User: The target is a DUF2577 domain-containing protein from Macrococcus, and the binder is a nanobody.

Target: MQFQITLDELKQYWSVVTDDLGDMIIEKKVPGNLVMHKVMTLLNVPEVISNQATFKNEVFVDERLFLDLFQANDMIEYKVTYGRQLKLAGTIQLK

Starting nanobody: EVQVVESGGGLVQPGGSLRLSCAASGFTSSNISSIYGWYRQAPGNQHERVAVIFNNGSTNYPDSVKGRFTISRDNAKNTGYLQMNSLKSEDTAVYYCATIGIDDKGRIGAYWGQGTQVTVSS

This is the structural model for those sequences.
Amino acid sequence: MQFQITLDELKQYWSVVTDDLGDMIIEKKVPGNLVMHKVMTLLNVPEVISNQATFKNEVFVDERLFLDLFQANDMIEYKVTYGRQLKLAGTIQLK
Amino acid sequence: EVQVVESGGGLVQPGGSLRLSCAASGFTSSNISSIYGWYRQAPGNQHERVAVIFNNGSTNYPDSVKGRFTISRDNAKNTGYLQMNSLKSEDTAVYYCATIGIDDKGRIGAYWGQGTQVTVSS
Repeated sequence: MQFQITLDELKQYWSVVTDDLGDMIIEKKVPGNLVMHKVMTLLNVPEVISNQATFKNEVFVDERLFLDLFQANDMIEYKVTYGRQLKLAGTIQLK
Repeated sequence: EVQVVESGGGLVQPGGSLRLSCAASGFTSSNISSIYGWYRQAPGNQHERVAVIFNNGSTNYPDSVKGRFTISRDNAKNTGYLQMNSLKSEDTAVYYCATIGIDDKGRIGAYWGQGTQVTVSS
């Protein structure tokens, strides 16, 4: 599954989490928490208990990312990659 | 679409407490309401962030409210909370809640409430 995070989405996120948008917007670096939020919206699964992730590499605006999933019963394992570079890997626990 | 409504504001004496609520609706799943921010604005001042809670549960506060204000959430109810203790006259402001949601095109967006007035006065 392919996705990206746009500059406008980054601006919306930062408007909620900080009063100081300057340097973060200029660098076009996407926080790991925003990537995790995008993954959750793409999965659109109900009744999530937890989402835990390990951040490996920085994500940037407009990178065409790949989401790879494994679901086994009440658990989803996922990876976000850009080309061959692993950006983050995580586990979602379903109820 | 996501909508946000604040409640729990009012008049309180210095040293008192209030609990603000941020009810979010229009979600297709409960995971959308996991990031909340609380902001305040007094007349003549810029918006000031007073709390944020991230999807992993971590929180952040400015020094002006650290130790007095606590942000929390209930994902099952799509609701964020701000517990405000040891209130001071300088906490008088309109308090706004914001959350991260999805628009009709699947894009991440910020959604803000209309605000709730908090007045700390004897």

Where do they meet?

Expert: Mainly on a helical surface, spanning target E9 to D19 and N33 to T41, which all three CDR loops and some framework residues contact. Numbering is sequential along each chain. The structures and changes in binding are all predicted, not measured.

User: What does S29F/S30T do in the nanobody's CDR1?

Expert: S29 grazes target N44 and V45, while S30 has no stable contact. The mutant is a comparable predicted binder and is not kept. F29 rests against target T41 and N44 without evident benefit, and T30 stays unengaged.

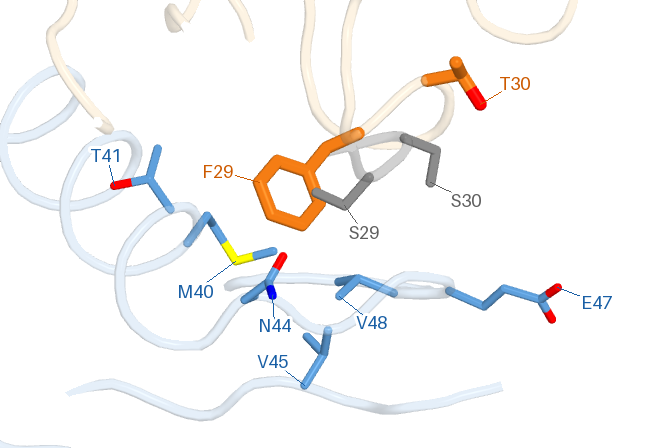
S29F/S30T near target T41, N44 and V45, with old side chains gray, new ones orange and target residues blue. Only one of the repeated predictions is pictured each time, with dashes for its possible hydrogen bonds; a bond that most other predictions lack is treated as absent in the text.

User: And I108Y in CDR3?

Expert: I108 lies against target E9, L34, H37 and K38, and its backbone hydrogen-bonds to E9. This is a poorer predicted binder, with no reliable placement. Tyrosine may be too bulky here.

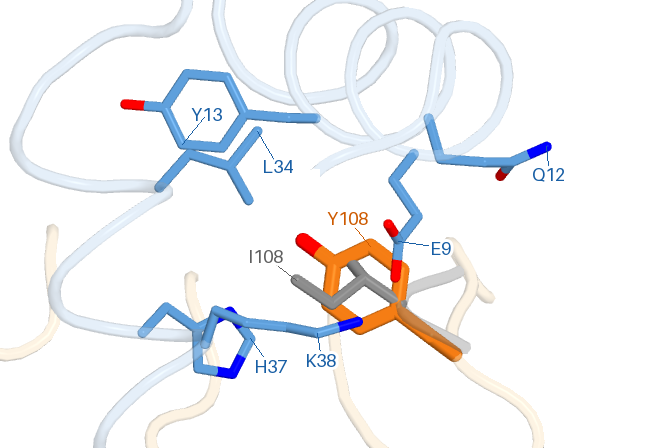
I108Y near target E9, L34, H37 and K38.

User: What about G37A in CDR1?

Expert: G37 just reaches target V16. Predicted binding is about level, so the start remains the running best. Alanine's methyl meets V16, while binder N55 loses its packing against target N33.

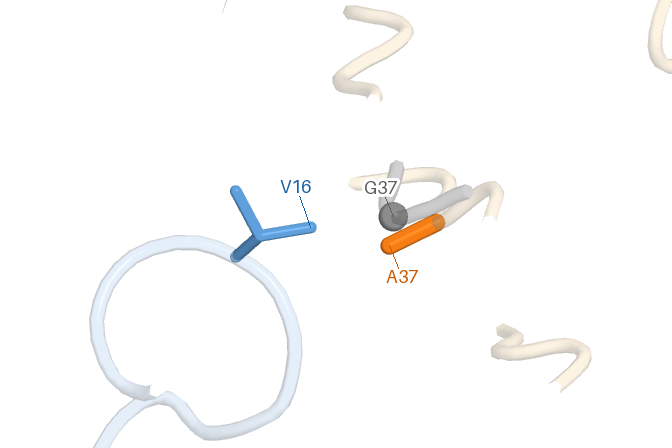
G37A beside target V16.

User: How does I100L/G106R fare in CDR3?

Expert: I100 contacts target Y13, V16 and H37, and G106 skims E9 and K38. The mutant is a better predicted binder and becomes the running best. The contacts stay the same and do not explain why. Leucine may fit more comfortably, but either replacement could be responsible.

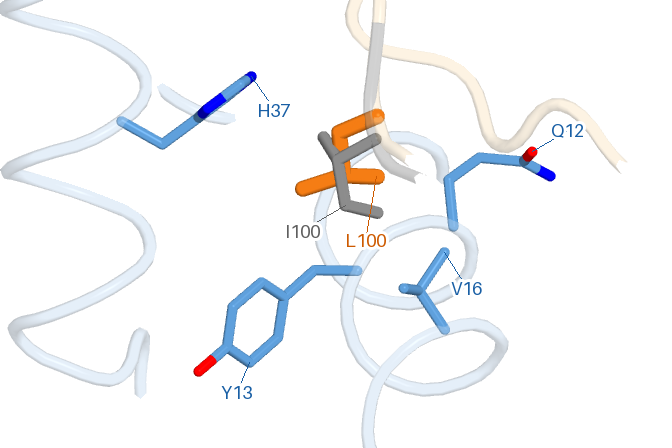
I100L near target Y13, V16 and H37.

User: What about G109R?

Expert: G109 makes only glancing contact with target Q12. Arginine gives a better predicted binder and is carried forward. Its long side chain lies against Q12, probably supplying packing that glycine cannot. Binder S30 also gains contact with target N44.

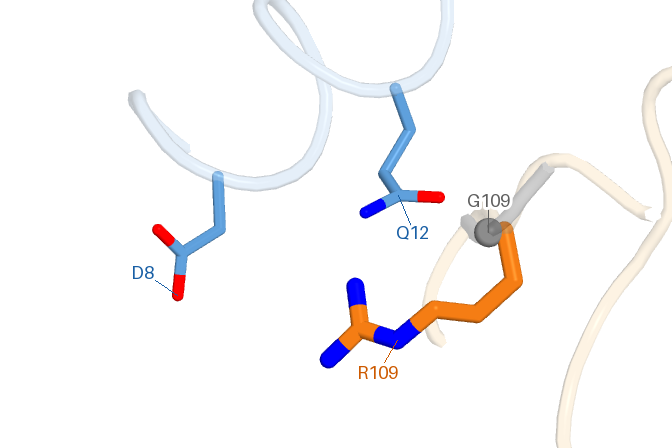
G109R near target D8 and Q12.

User: And R106I/I108K?

Expert: R106 brushes target E9, K38, T41 and L42, while I108 sits against E9, H37 and K38. The result is a far poorer predicted binder that cannot be placed with confidence. Lysine's charge near target K38 is a plausible cause, though R106I may contribute.

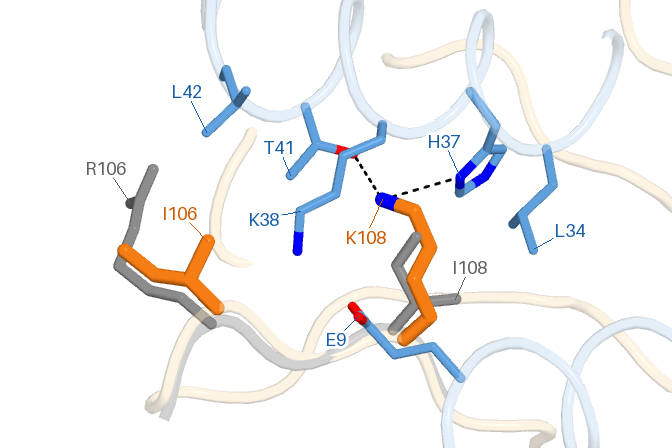
R106I/I108K near target E9, H37, K38 and T41.

User: What happens with I35V/F54Y, across CDR1 and CDR2?

Expert: I35 touches target Y13 and H37, and F54 touches V17 and N33. This better predicted binder becomes the running best. V35 now meets target V16 and V17, Y54 keeps V17, and binder S29 and S30 engage target N44, V45 and V48. CDR1 may settle more favorably, but neither replacement can be credited alone.

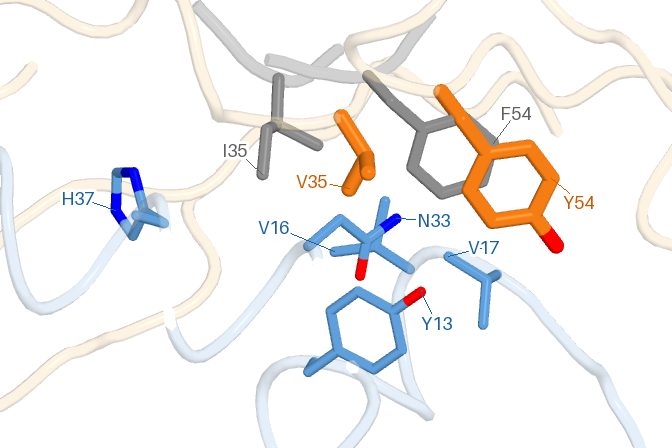
I35V/F54Y near target Y13, V16, V17 and N33.

User: And R109G/A110S?

Expert: Both residues hold target Q12, R109 by packing and A110 by a backbone hydrogen bond. The mutant is a much poorer predicted binder, with no dependable pose. Losing arginine's packing may hurt, as may adding a hydroxyl next door.

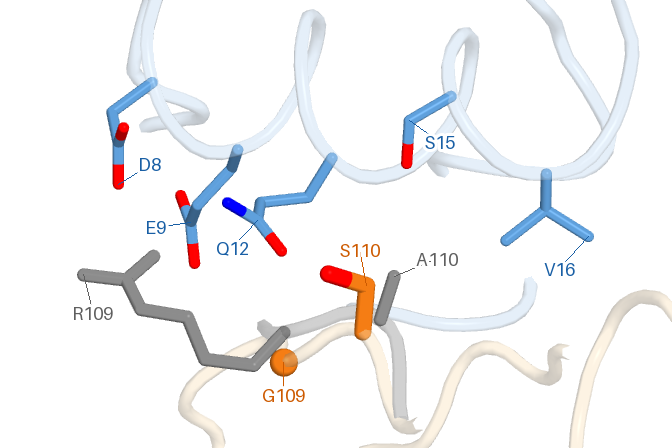
R109G/A110S overlaid on the earlier pose, near target Q12, S15 and V16.

User: What does S33L/L100N do?

Expert: S33 contacts target M36 and H37 and hydrogen-bonds to N51, while L100 leans on Y13 and H37. This is a far poorer predicted binder, of uncertain placement. It plausibly sacrifices both a hydrogen bond and hydrophobic packing.

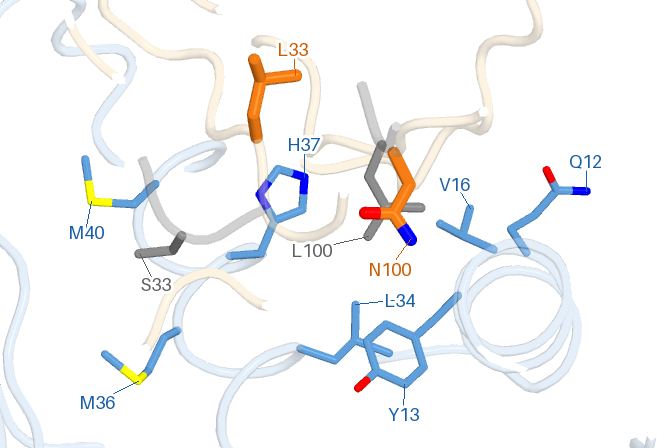
S33L/L100N overlaid on the earlier pose, near target Y13, M36 and H37.

User: How about S30V/N55R?

Expert: S30 bonds backbone to backbone with target V45 and touches V48, while N55 grazes N33 and M36. The pair makes a poorer predicted binder. V30 disengages, R55 makes only faint contacts, and binder S33 loses its partners. Although binder S34 gains contacts, the shift in CDR1 seems costly.

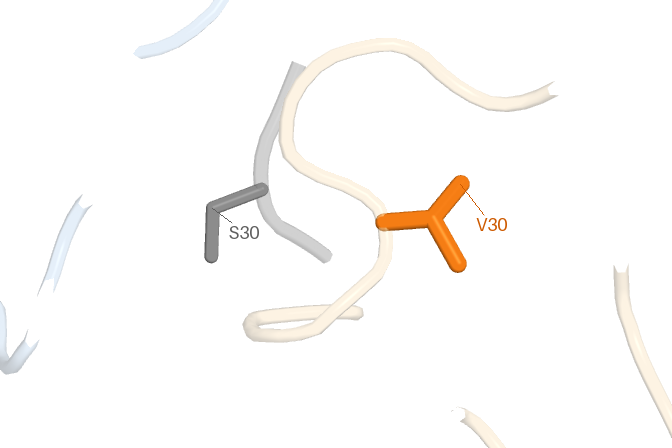
S30V, with the old binder overlaid on the new pose and no target residue close enough to draw.

User: And Y54Q?

Expert: Y54 rests on target V17. The mutant is a similar predicted binder, so tyrosine stays. Q54 hydrogen-bonds to target Y13 and N33, perhaps compensating for the lost packing.

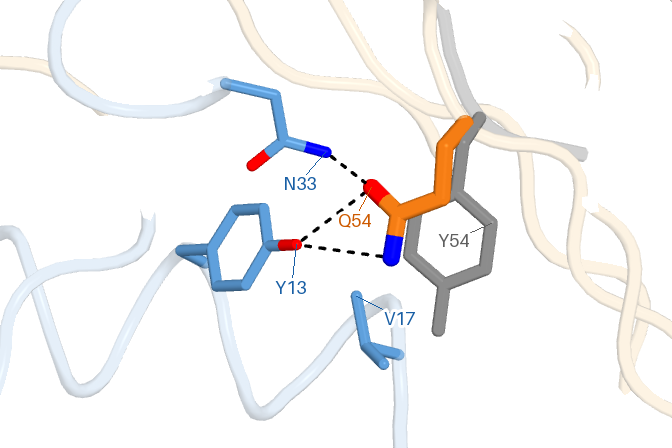
Y54Q near target Y13, V17 and N33.

User: What about S29F/N55R?

Expert: S29 sits against target N44, and N55 skims N33 and M36. Together the replacements give a far poorer predicted binder with no trustworthy pose. F29 is tolerated in the starting background, so the cause may be CDR1's altered seating, R55, or both.

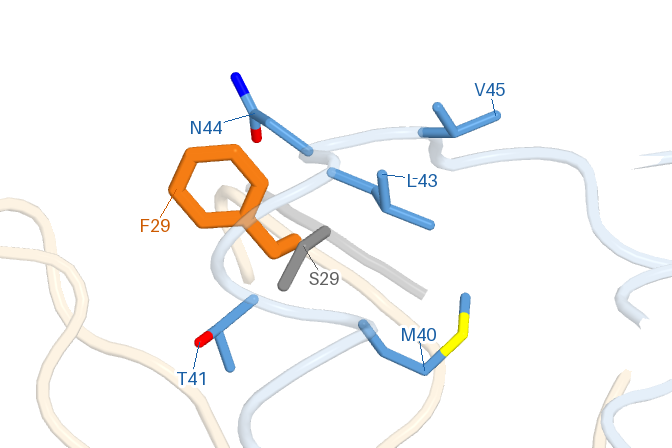
S29F overlaid on the earlier pose, near target T41, N44 and V45.

User: And T99A/I108R?

Expert: T99 just reaches target V16, while I108 contacts E9, L34, H37 and K38. This mutant is a much poorer predicted binder, and its placement is unresolved. Position 108 again seems to prefer isoleucine's shape and hydrophobicity, though T99A could share the blame.

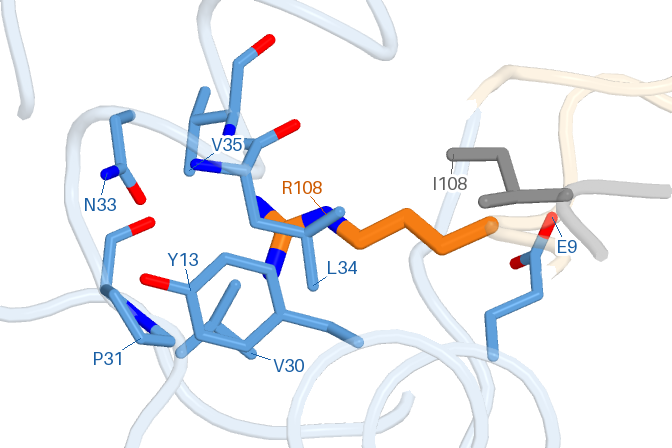
I108R overlaid on the earlier pose, near target E9, Y13 and L34.

User: What does S30G/I32T do?

Expert: S30 holds target V45 and V48, and I32 lies against V48 and I49. The outcome is a poorer predicted binder. G30 keeps only light contacts, T32 has no stable ones, and binder S33 lets go. Greater flexibility and less hydrophobic surface probably loosen the loop.

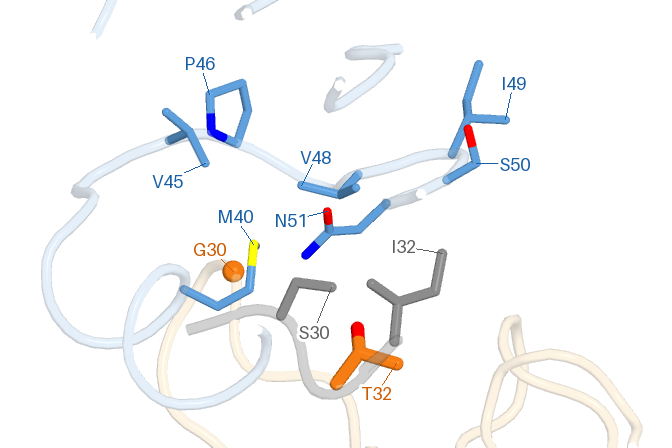
S30G/I32T near target V45, V48 and I49.

User: What about R109G alone?

Expert: R109 lies along target Q12. Restoring glycine makes a poorer predicted binder. G109 hardly reaches Q12, supporting a packing role for arginine. The drop is smaller than with R109G/A110S, suggesting that serine adds harm there.

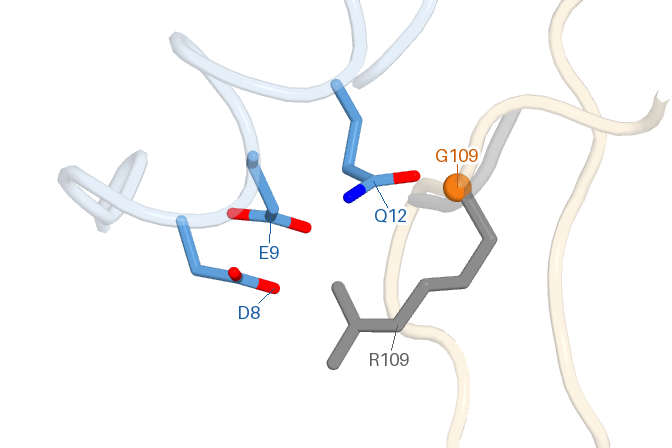
R109G near target D8, E9 and Q12.

User: And R106Q?

Expert: In the running best, R106 hydrogen-bonds to the backbone of target T41. Predicted binding is essentially unchanged, and arginine stays. Q106 merely brushes target E9 and K38, so that bond appears dispensable.

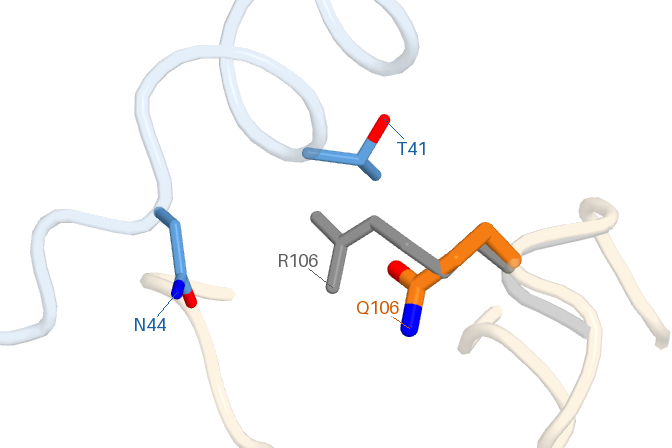
R106Q near target T41 and N44.

User: How does L100Q fare?

Expert: L100 nestles against target Y13 and H37. Glutamine yields a far poorer predicted binder, without a reliable pose. A polar amide probably cannot replace hydrocarbon against these rings, which also fits the mutant carrying L100N.

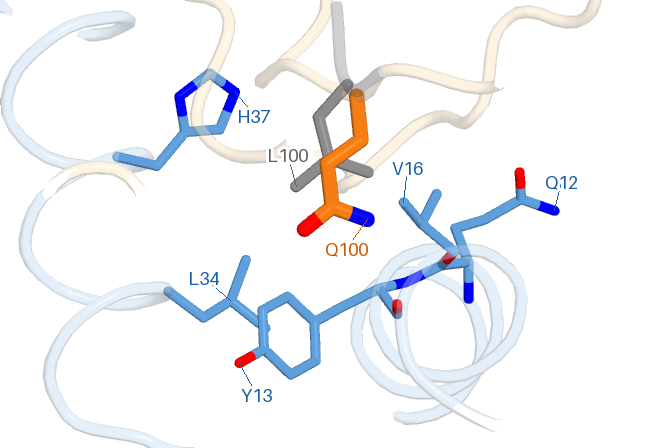
L100Q overlaid on the earlier pose, near target Y13, V16 and H37.

User: And N55Y/R109F?

Expert: N55 lightly touches target N33 and M36, and R109 contacts Q12. The mutant is a poorer predicted binder. F109 keeps Q12, and Y55 spreads over target N33, M36, H37 and M40 and hydrogen-bonds to N51. However, binder S29 and S30 lose their contacts, which may outweigh those gains.

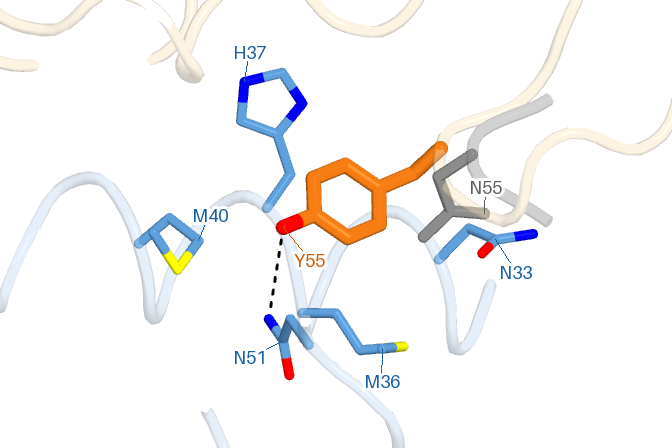
N55Y near target N33, M36, H37, M40 and N51.

User: What about R109N/A110Y?

Expert: R109's packing and A110's backbone both engage target Q12. This is a much poorer predicted binder, with no convincing placement. Asparagine may be too short to pack, and tyrosine may crowd the helix.

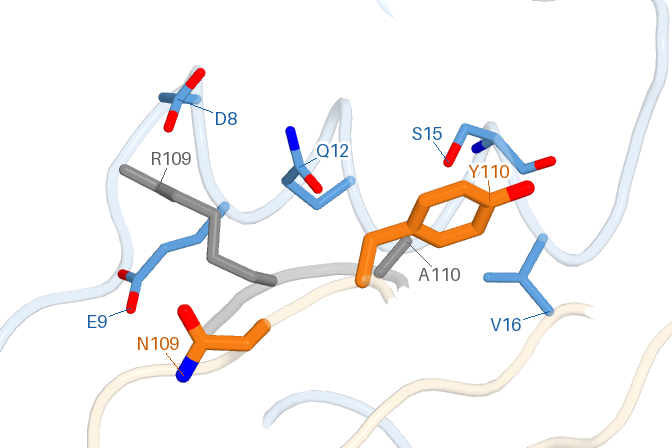
R109N/A110Y overlaid on the earlier pose, near target Q12, S15 and V16.

User: Which design is best overall?

Expert: The one carrying I35V/F54Y/I100L/G106R/G109R. It is a far better predicted binder than the start, with moderate confidence in the modelled interface.

Its sequence: EVQVVESGGGLVQPGGSLRLSCAASGFTSSNISSVYGWYRQAPGNQHERVAVIYNNGSTNYPDSVKGRFTISRDNAKNTGYLQMNSLKSEDTAVYYCATLGIDDKRRIRAYWGQGTQVTVSS

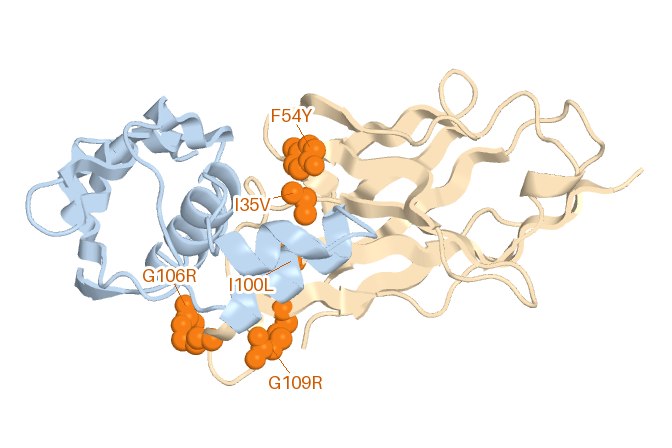
The final complex, with the target pale blue, the binder pale orange and side chains that differ from the start as orange spheres.

User: What does this target want from a binder?

Expert: The predictions favor aliphatic side chains in CDR3: L100 against target Y13 and H37, and I108 against L34, H37 and K38. Beside target Q12, they favor a long arginine at binder position 109 and a small alanine at 110.

They also favor keeping CDR1 seated, with S30 at target V45, hydrophobic I32 on V48 and I49, and S33 bonded to N51. Binder V35, V52, Y54 and A98 cover target V16 and V17, while framework R49 forms a salt bridge with target D19. Binder positions 54 and 106 tolerate glutamine.

The predictions argue against polar amides at 100 and tyrosine at 108. Paired replacements also caution against positive charge at 108, larger residues at 55 or 110, and new contacts that come at CDR1's expense.